Designing a nanobody against endoribonuclease YbeY

Target, bacterial YbeY: MTEGGTVSEVSPYEITVSGRLGALQHADVRAAVARVFDGEGRAVVLSVTFVGRDTMRCLNATHKDHDWPTDVLAFALTDPCGRTAGDVYVCPWIAAREARQRGLPLREELLRLVIHGALHALGYDHPDDAGRTRSPMWRRQERYVGMLA

Starting nanobody, numbered sequentially along the chain: QVQLVESGGGLVQAGDSLTLSCAASGRTLILRDVGWFRQHPGKEREFVASIHWLAGSTYYADSVKGRFTISRDDVKNMVYLQMNSLKPEDTAVYYCAANLPGKWSTRAESYDYWGQGTQVTVSS

Here is the predicted structure of the unmutated complex.
């Protein structure tokens, strides 16, 4: 056994986290994404970037042919080496607003958006209307949120 | 609308170092990659290096790995290419280029914005 503690598992995933977030550390975001990849049995090379409201508006306006929520934008991509990849952008301002309005911990709401974006990067989708919260993707999302909250 | 302006090119000798700069202006928050291409005489533009504008992660062509370093200053909206151990084969016009979200590519045709180019000449 290792000296004085448990040997931590080494993550095989390429997850880059950037930007400022108040309620989470970058390592928490990487751990949440890794949990999704483990649970789904597959992964992408993922970049998760936390951006302000104005940056998110600019990104969303540029991506207007895709009717994604403005609190998170996710792109399924191919990297230059031909590997499956994804970019996820999350707006902490919207997460804080939603958490406050619903009386939920900010940490939980941030994790929800991260997990939502990771599932989109893996190719899941949902309706944009009231059916969104009944979708298989939403159920997977809430299961992961429950594991990490 | 984004404008890119390169500077820092010149004539140097093999083994020397040189830093190129790219000043980005306009709606830079919409960019995914900002990077460098180069064009040898009579050849197509080839990818050199890029940095994810918002995330800061970098990507390099194999021919320059270990010799070139791309970086950014997000306060000044500048991207830099530090070129060390220059070789005559590095002689080219160097272009700053940028693309939009939804792409992660080393192909010139995937880039939406281009500077005017700066000449780097490496003599033997």
């Amino acid at each position: 056994m290792t000296e004085g503690g448990t040997v931590s598992e080494v993550s095989p995933y390429e997850i880059t986290v950037s930007g400022r977030l108040g309620a989470l550390q970058h390592a928490d975001v990487r751990a949440a994404v890794a949990r999704v990849f483990d649970g789904e049995g597959r992964a992408v090379v993922l970049s998760v970037t936390f951006v302000g409201r104005d940056t998110m508006r600019c990104l969303n306006a540029t991506h207007k042919d895709h009717d994604w929520p403005t609190d998170v934008l996710a792109f399924a991509l191919t990297d230059p080496c031909g590997r499956t990849a994804g970019d996820v952008y999350v707006c902490p301002w919207i997460a804080a607003r939603e958490a406050r309005q619903r009386g939920l911990p900010l940490r939980e709401e941030l994790l929800r958006l991260v997990i939502h974006g990771a599932l989109h990067a893996l190719g899941y989708d949902h309706p944009d209307d009231a059916g969104r919260t009944r979708s298989p993707m939403w159920r997977r999302q809430e299961r992961y949120v429950g594991m990490l909250a | 609308q984004v404008q890119l302006v390169e500077s820092g090119g010149g004539l140097v000798q093999a083994g020397d170092s040189l830093t190129l700069s790219c000043a980005a202006s306009g709606r830079t928050l919409i960019l995914r990659d900002v990077g460098w291409f180069r064009q040898h005489p009579g050849k197509e533009r080839e990818f050199v290096a890029s940095i994810h504008w918002l995330a800061g992660s970098t990507y390099y062509a194999d021919s320059v790995k270990g010799r070139f370093t791309i970086s950014r200053d997000d306060v000044k909206n500048m991207v830099y290419l530090q070129m060390n151990s220059l070789k005559p084969e590095d002689t080219a016009v160097y272009y700053c280029a940028a693309n939009l979200p939804g792409k992660w590519s080393t192909r010139a045709e995937s880039y939406d914005y281009w500077g005017q180019g700066t000449q780097v000449t490496v003599s033997s």

Every structure and binding outcome here comes from prediction, not measurement.

1. Binder R27, in CDR1, grazes target C58. Does R27→Y improve predicted binding over the starting design, our first reference? Result: No, it makes it far worse. No reliable pose emerges, and so faint an original contact does not explain the loss.

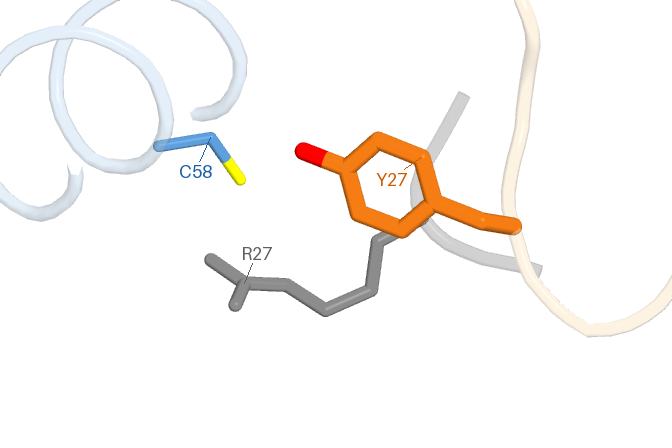
R27→Y overlaid on the reference pose near target C58, with the old side chain gray, the new one orange and target residues blue. In every panel, a dashed line is a polar contact in that particular model; a bond that most other predictions lack is treated as absent in the text.

2. In CDR3, binder G102 lightly touches target F75 and L77, and binder K103 brushes that same leucine. Compared with the reference, does the variant with G102→L and K103→L bind better? Result: No, predicted binding declines sharply. The complex becomes uncertain. Lost glycine flexibility or added bulk could be responsible, but neither replacement is tested alone.

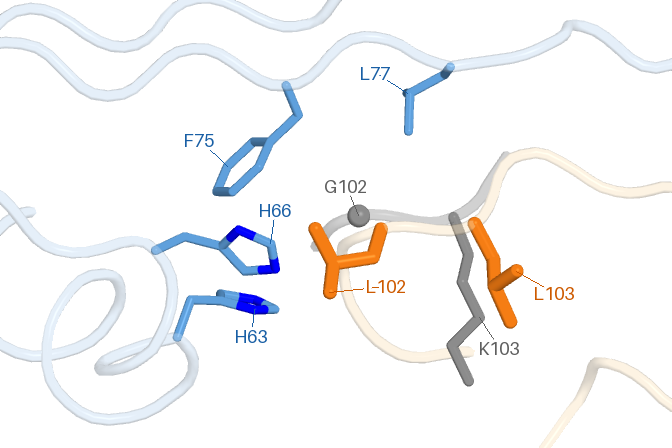
G102→L and K103→L with target H63, H66, F75 and L77.

3. Binder Y59, in CDR2, rests against target P80. How would Y59→H change the interaction? Result: It is predicted to weaken it greatly. The binder has no dependable placement. Aromatic rings stack well on proline, and the smaller, more polar histidine may do this poorly.

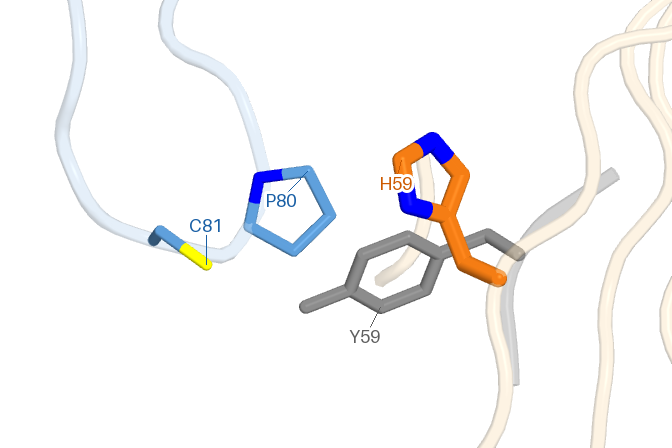
Y59→H overlaid on the reference pose near target P80 and C81.

4. Binder L100, in CDR3, lies against target T62. Is L100→Q expected to increase affinity? Result: No, a large decrease is expected. No convincing pose is found. A polar amide probably suits this spot less than leucine's hydrocarbon does.

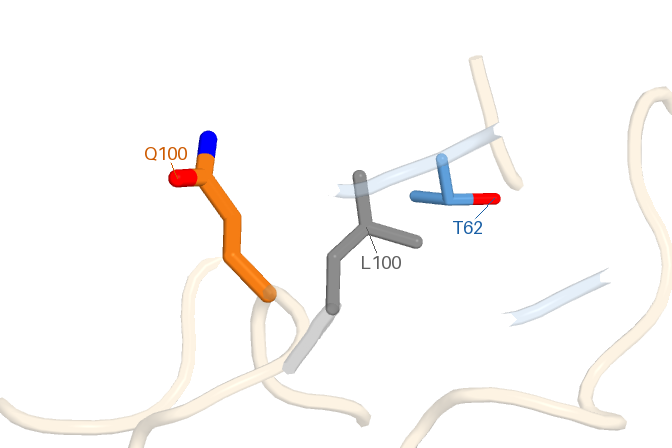
L100→Q with target T62.

5. Binder A55, in CDR2, makes a backbone hydrogen bond to target S18. Does A55→T improve modelled binding? Result: No, it makes it much worse. The new contacts cannot be assigned. Threonine's branched side chain may prevent the close approach that the backbone bond needs.

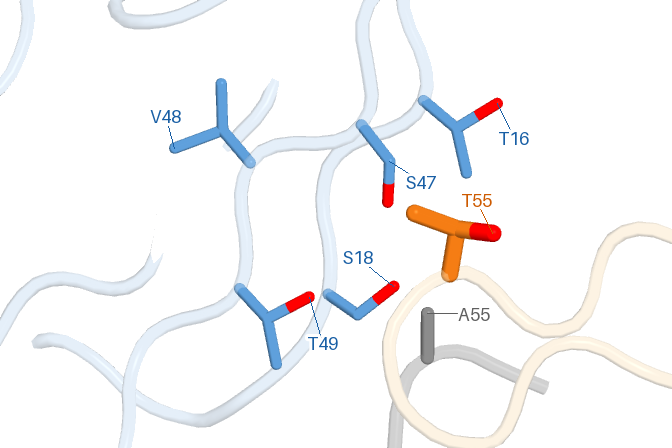
A55→T overlaid on the reference pose near target T16, S18, S47 and T49.

6. Binder R107, in CDR3, has no consistent contact with the target. Set against the reference, does the R107→D variant bind better? Result: Yes, predicted binding improves, and this variant becomes the reference. D107 also lacks a lasting contact, so the contacts do not explain the gain. The charge reversal might act through loop shape or overall electrostatics.

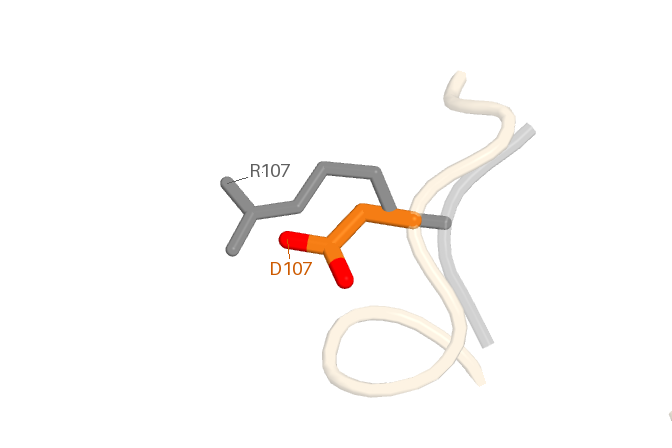
R107→D, with no target residue near enough to draw.

7. Binder Y59 now lies against target P80 and C81, while binder S105, in CDR3, skims that proline. How would Y59→F with S105→R change the interaction? Result: The pair is predicted to weaken it severely. No trustworthy pose remains. One replacement removes a hydroxyl and the other adds bulk and charge, and this variant cannot separate their effects.

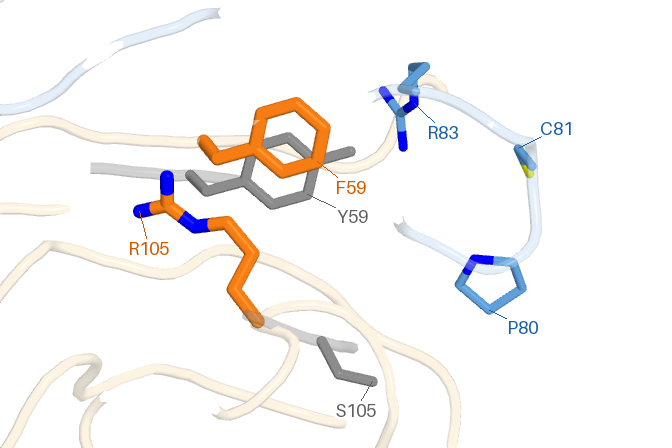
Y59→F and S105→R with target P80, C81 and R83.

8. Binder S105 only just reaches target P80. Is S105→R alone expected to increase affinity? Result: No, a steep decrease is expected. The pose is again unresolved, perhaps because a long, charged side chain fits badly here. This replacement could account for the previous result, leaving the effect of Y59→F unknown.

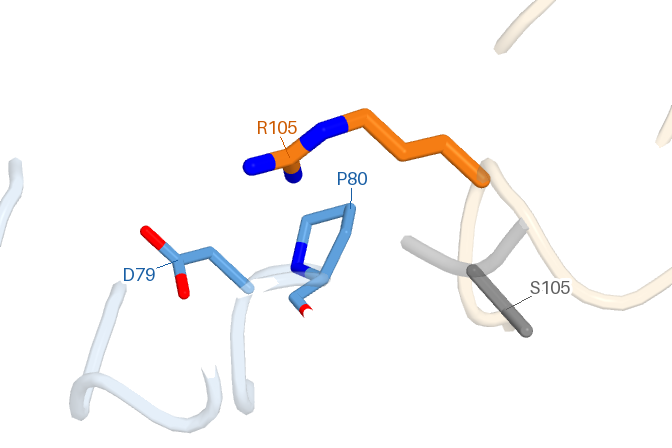
S105→R overlaid on the reference pose near target D79 and P80.

9. Binder L54, in CDR2, nestles among target T55, L59 and Y89. Does L54→T improve predicted binding? Result: No, it makes it worse. T54 merely brushes target T16, S18 and T49. Binder I30 moves from target C58 to L59, binder R27 and R32 gain packing against target C58 and L77 respectively, and binder H52 loses its packing against target Y89. The binder seems to shift without leucine's hydrophobic anchor.

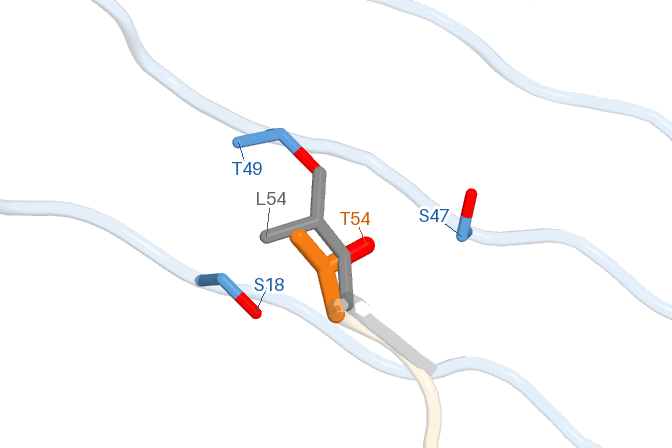
L54→T near target S18, S47 and T49, with the old binder overlaid on the new pose.

10. Binder L31, in CDR1, makes no sustained target contact. Compared with the reference, does the L31→T variant bind better? Result: No, computed binding falls a long way. The binder cannot be placed reliably. Contacts offer no explanation, though leucine may support the loop's shape.

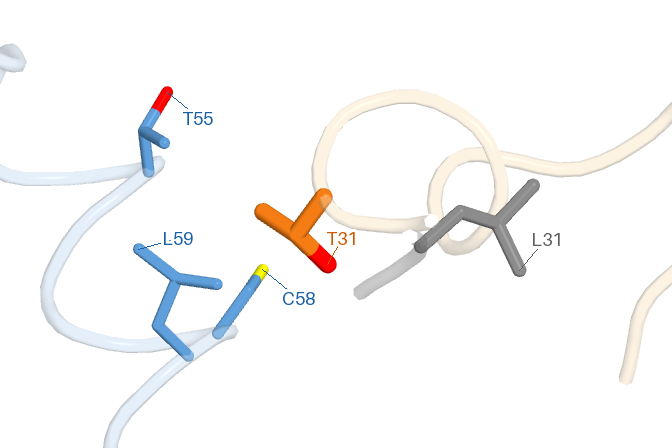
L31→T overlaid on the reference pose near target T55, C58 and L59.

11. Binder P101, in CDR3, sits against target H63 and F75. How would P101→I change the interaction? Result: It is predicted to strengthen it, and the replacement joins R107→D in the reference. I101 keeps both contacts and adds target L59, although binder I30 loses its packing against target C58. The larger nonpolar side chain probably fills this largely hydrophobic patch more fully.

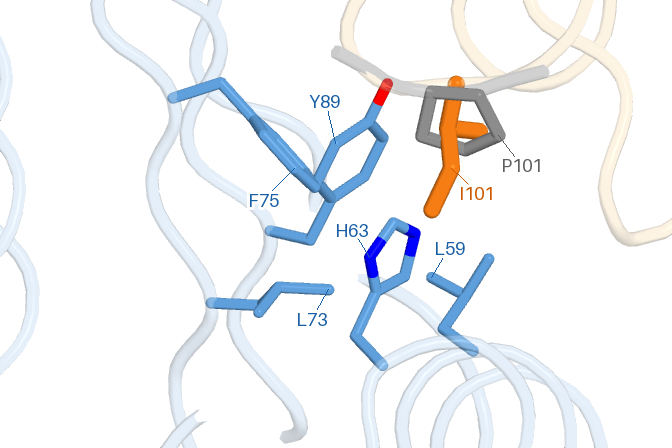
P101→I with target L59, H63, L73, F75 and Y89.

12. Binder R32, in CDR1, forms a salt bridge with target D87. Is R32→P expected to increase affinity? Result: No, a large decrease is expected. The model settles on no clear pose. Proline cannot pair with aspartate's charge and also restricts the backbone, and either could matter.

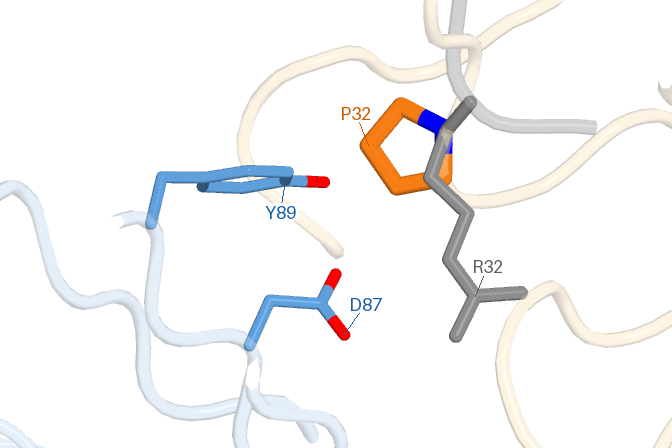
R32→P with target D87 and Y89.

13. Binder H52, in CDR2, leans on target Y89 and hydrogen-bonds to it, while binder S105 grazes target P80. Does H52→Y with S105→M improve modelled binding? Result: No, it makes it worse. Y52 keeps both interactions and adds packing against target D87, while M105 lightly touches target T78. Tyrosine might crowd the salt bridge, or methionine might be too bulky, but the contacts do not settle the cause.

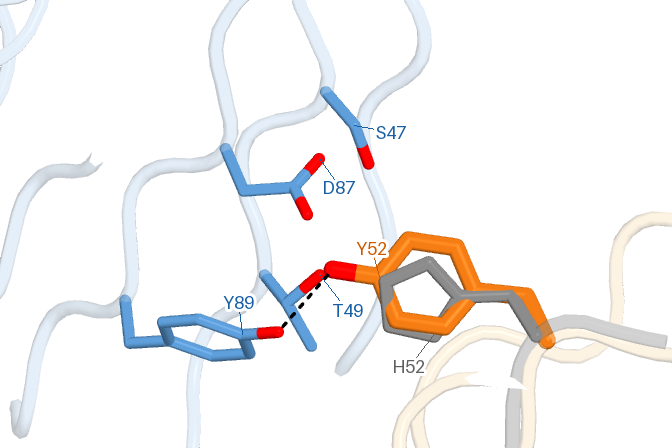
H52→Y with target S47, T49, D87 and Y89.

14. In CDR1, binder L29 rests on target C58 and binder I30 on target T62. Relative to the reference, does the variant with L29→P and I30→V bind better? Result: Yes, predicted binding improves, and both replacements enter the reference. P29 and V30 both lie against target C58. Proline may stiffen the loop while the smaller valine fits the target helix, but neither can be credited alone.

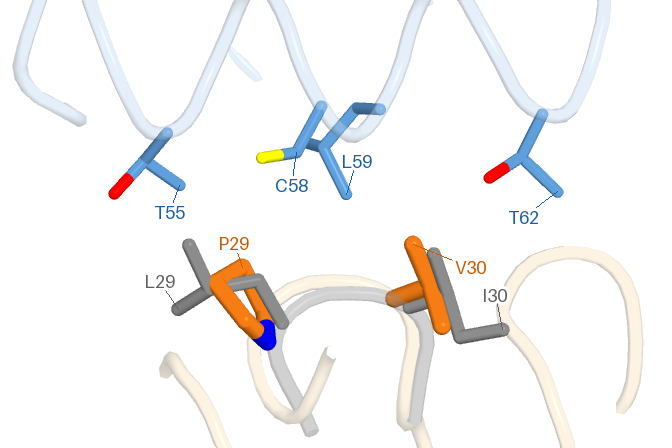
L29→P and I30→V with target T55, C58, L59 and T62.

15. Binder L54 contacts target T55, L59 and Y89, and binder Y59 covers target P80. How would L54→I with Y59→N change the interaction? Result: The pair is predicted to weaken it greatly. I54 keeps target T55 and L59 but loses Y89, and N59 finds no stable partner. Binder P29 and T106 lose their packing against target C58 and P80 respectively, and binder A55 loses its bond to target S18. Losing the ring at 59 is a plausible cause, given Y59→H, but the altered branching at 54 may contribute.

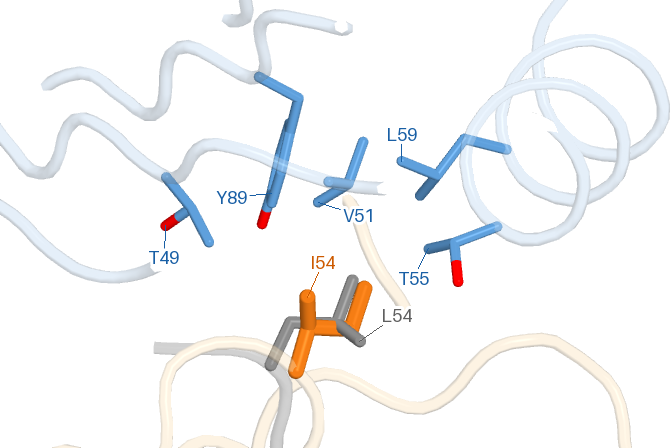
L54→I with target T49, V51, T55, L59 and Y89.

16. Binder I101 presses against target L59, H63 and F75, with a backbone hydrogen bond to that histidine. Is I101→T expected to increase affinity? Result: No, a sharp decrease is expected. No credible pose is found. Threonine branches like isoleucine but is smaller and polar, which suggests that this patch favors the nonpolar surface offered by proline and, better still, isoleucine.

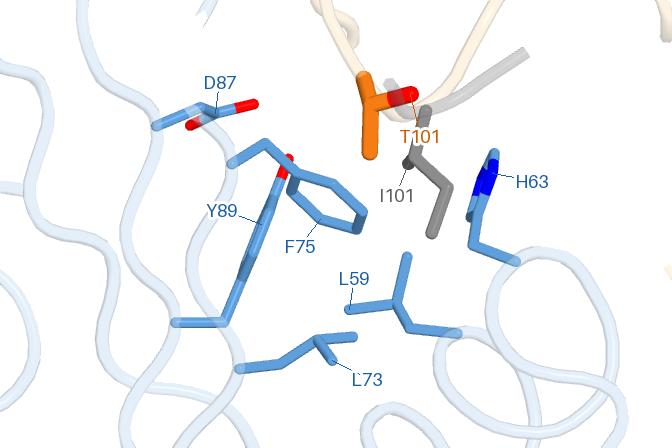
I101→T with target L59, H63, L73, F75, D87 and Y89.

The best design carries L29→P, I30→V, P101→I and R107→D. Its interface is confidently modelled, and it is predicted to bind far better than the start.

Final nanobody: QVQLVESGGGLVQAGDSLTLSCAASGRTPVLRDVGWFRQHPGKEREFVASIHWLAGSTYYADSVKGRFTISRDDVKNMVYLQMNSLKPEDTAVYYCAANLIGKWSTDAESYDYWGQGTQVTVSS

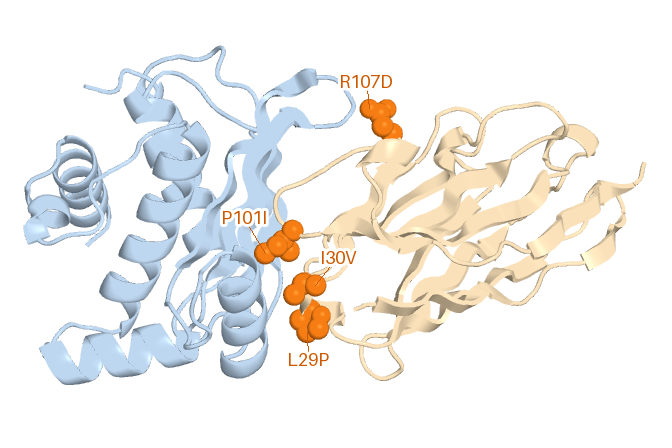
The final complex, with the target pale blue, the binder pale orange and side chains that differ from the start as orange spheres.

The predictions favor a mostly nonpolar binding surface with a few polar anchors. On the binder, that means leucine at 54 against target T55, L59 and Y89, and isoleucine at 101 against target L59, H63 and F75. Compact proline and valine at 29 and 30 suit the helix at target C58. Tyrosine at binder 59 covers target P80 alongside binder W104 and T106, although those two are never varied. Binder R32 supplies the salt bridge to target D87, binder H52 meets target Y89, and the binder's small A55 bonds through its backbone to target S18.

The predictions disfavor the polar replacements tried at binder 31, 54, 100 and 101, added bulk at 55 or 105, histidine at 59, tyrosine at 27 and proline at 32. They also prefer aspartate to arginine at 107, so positions with little or no target contact deserve care too.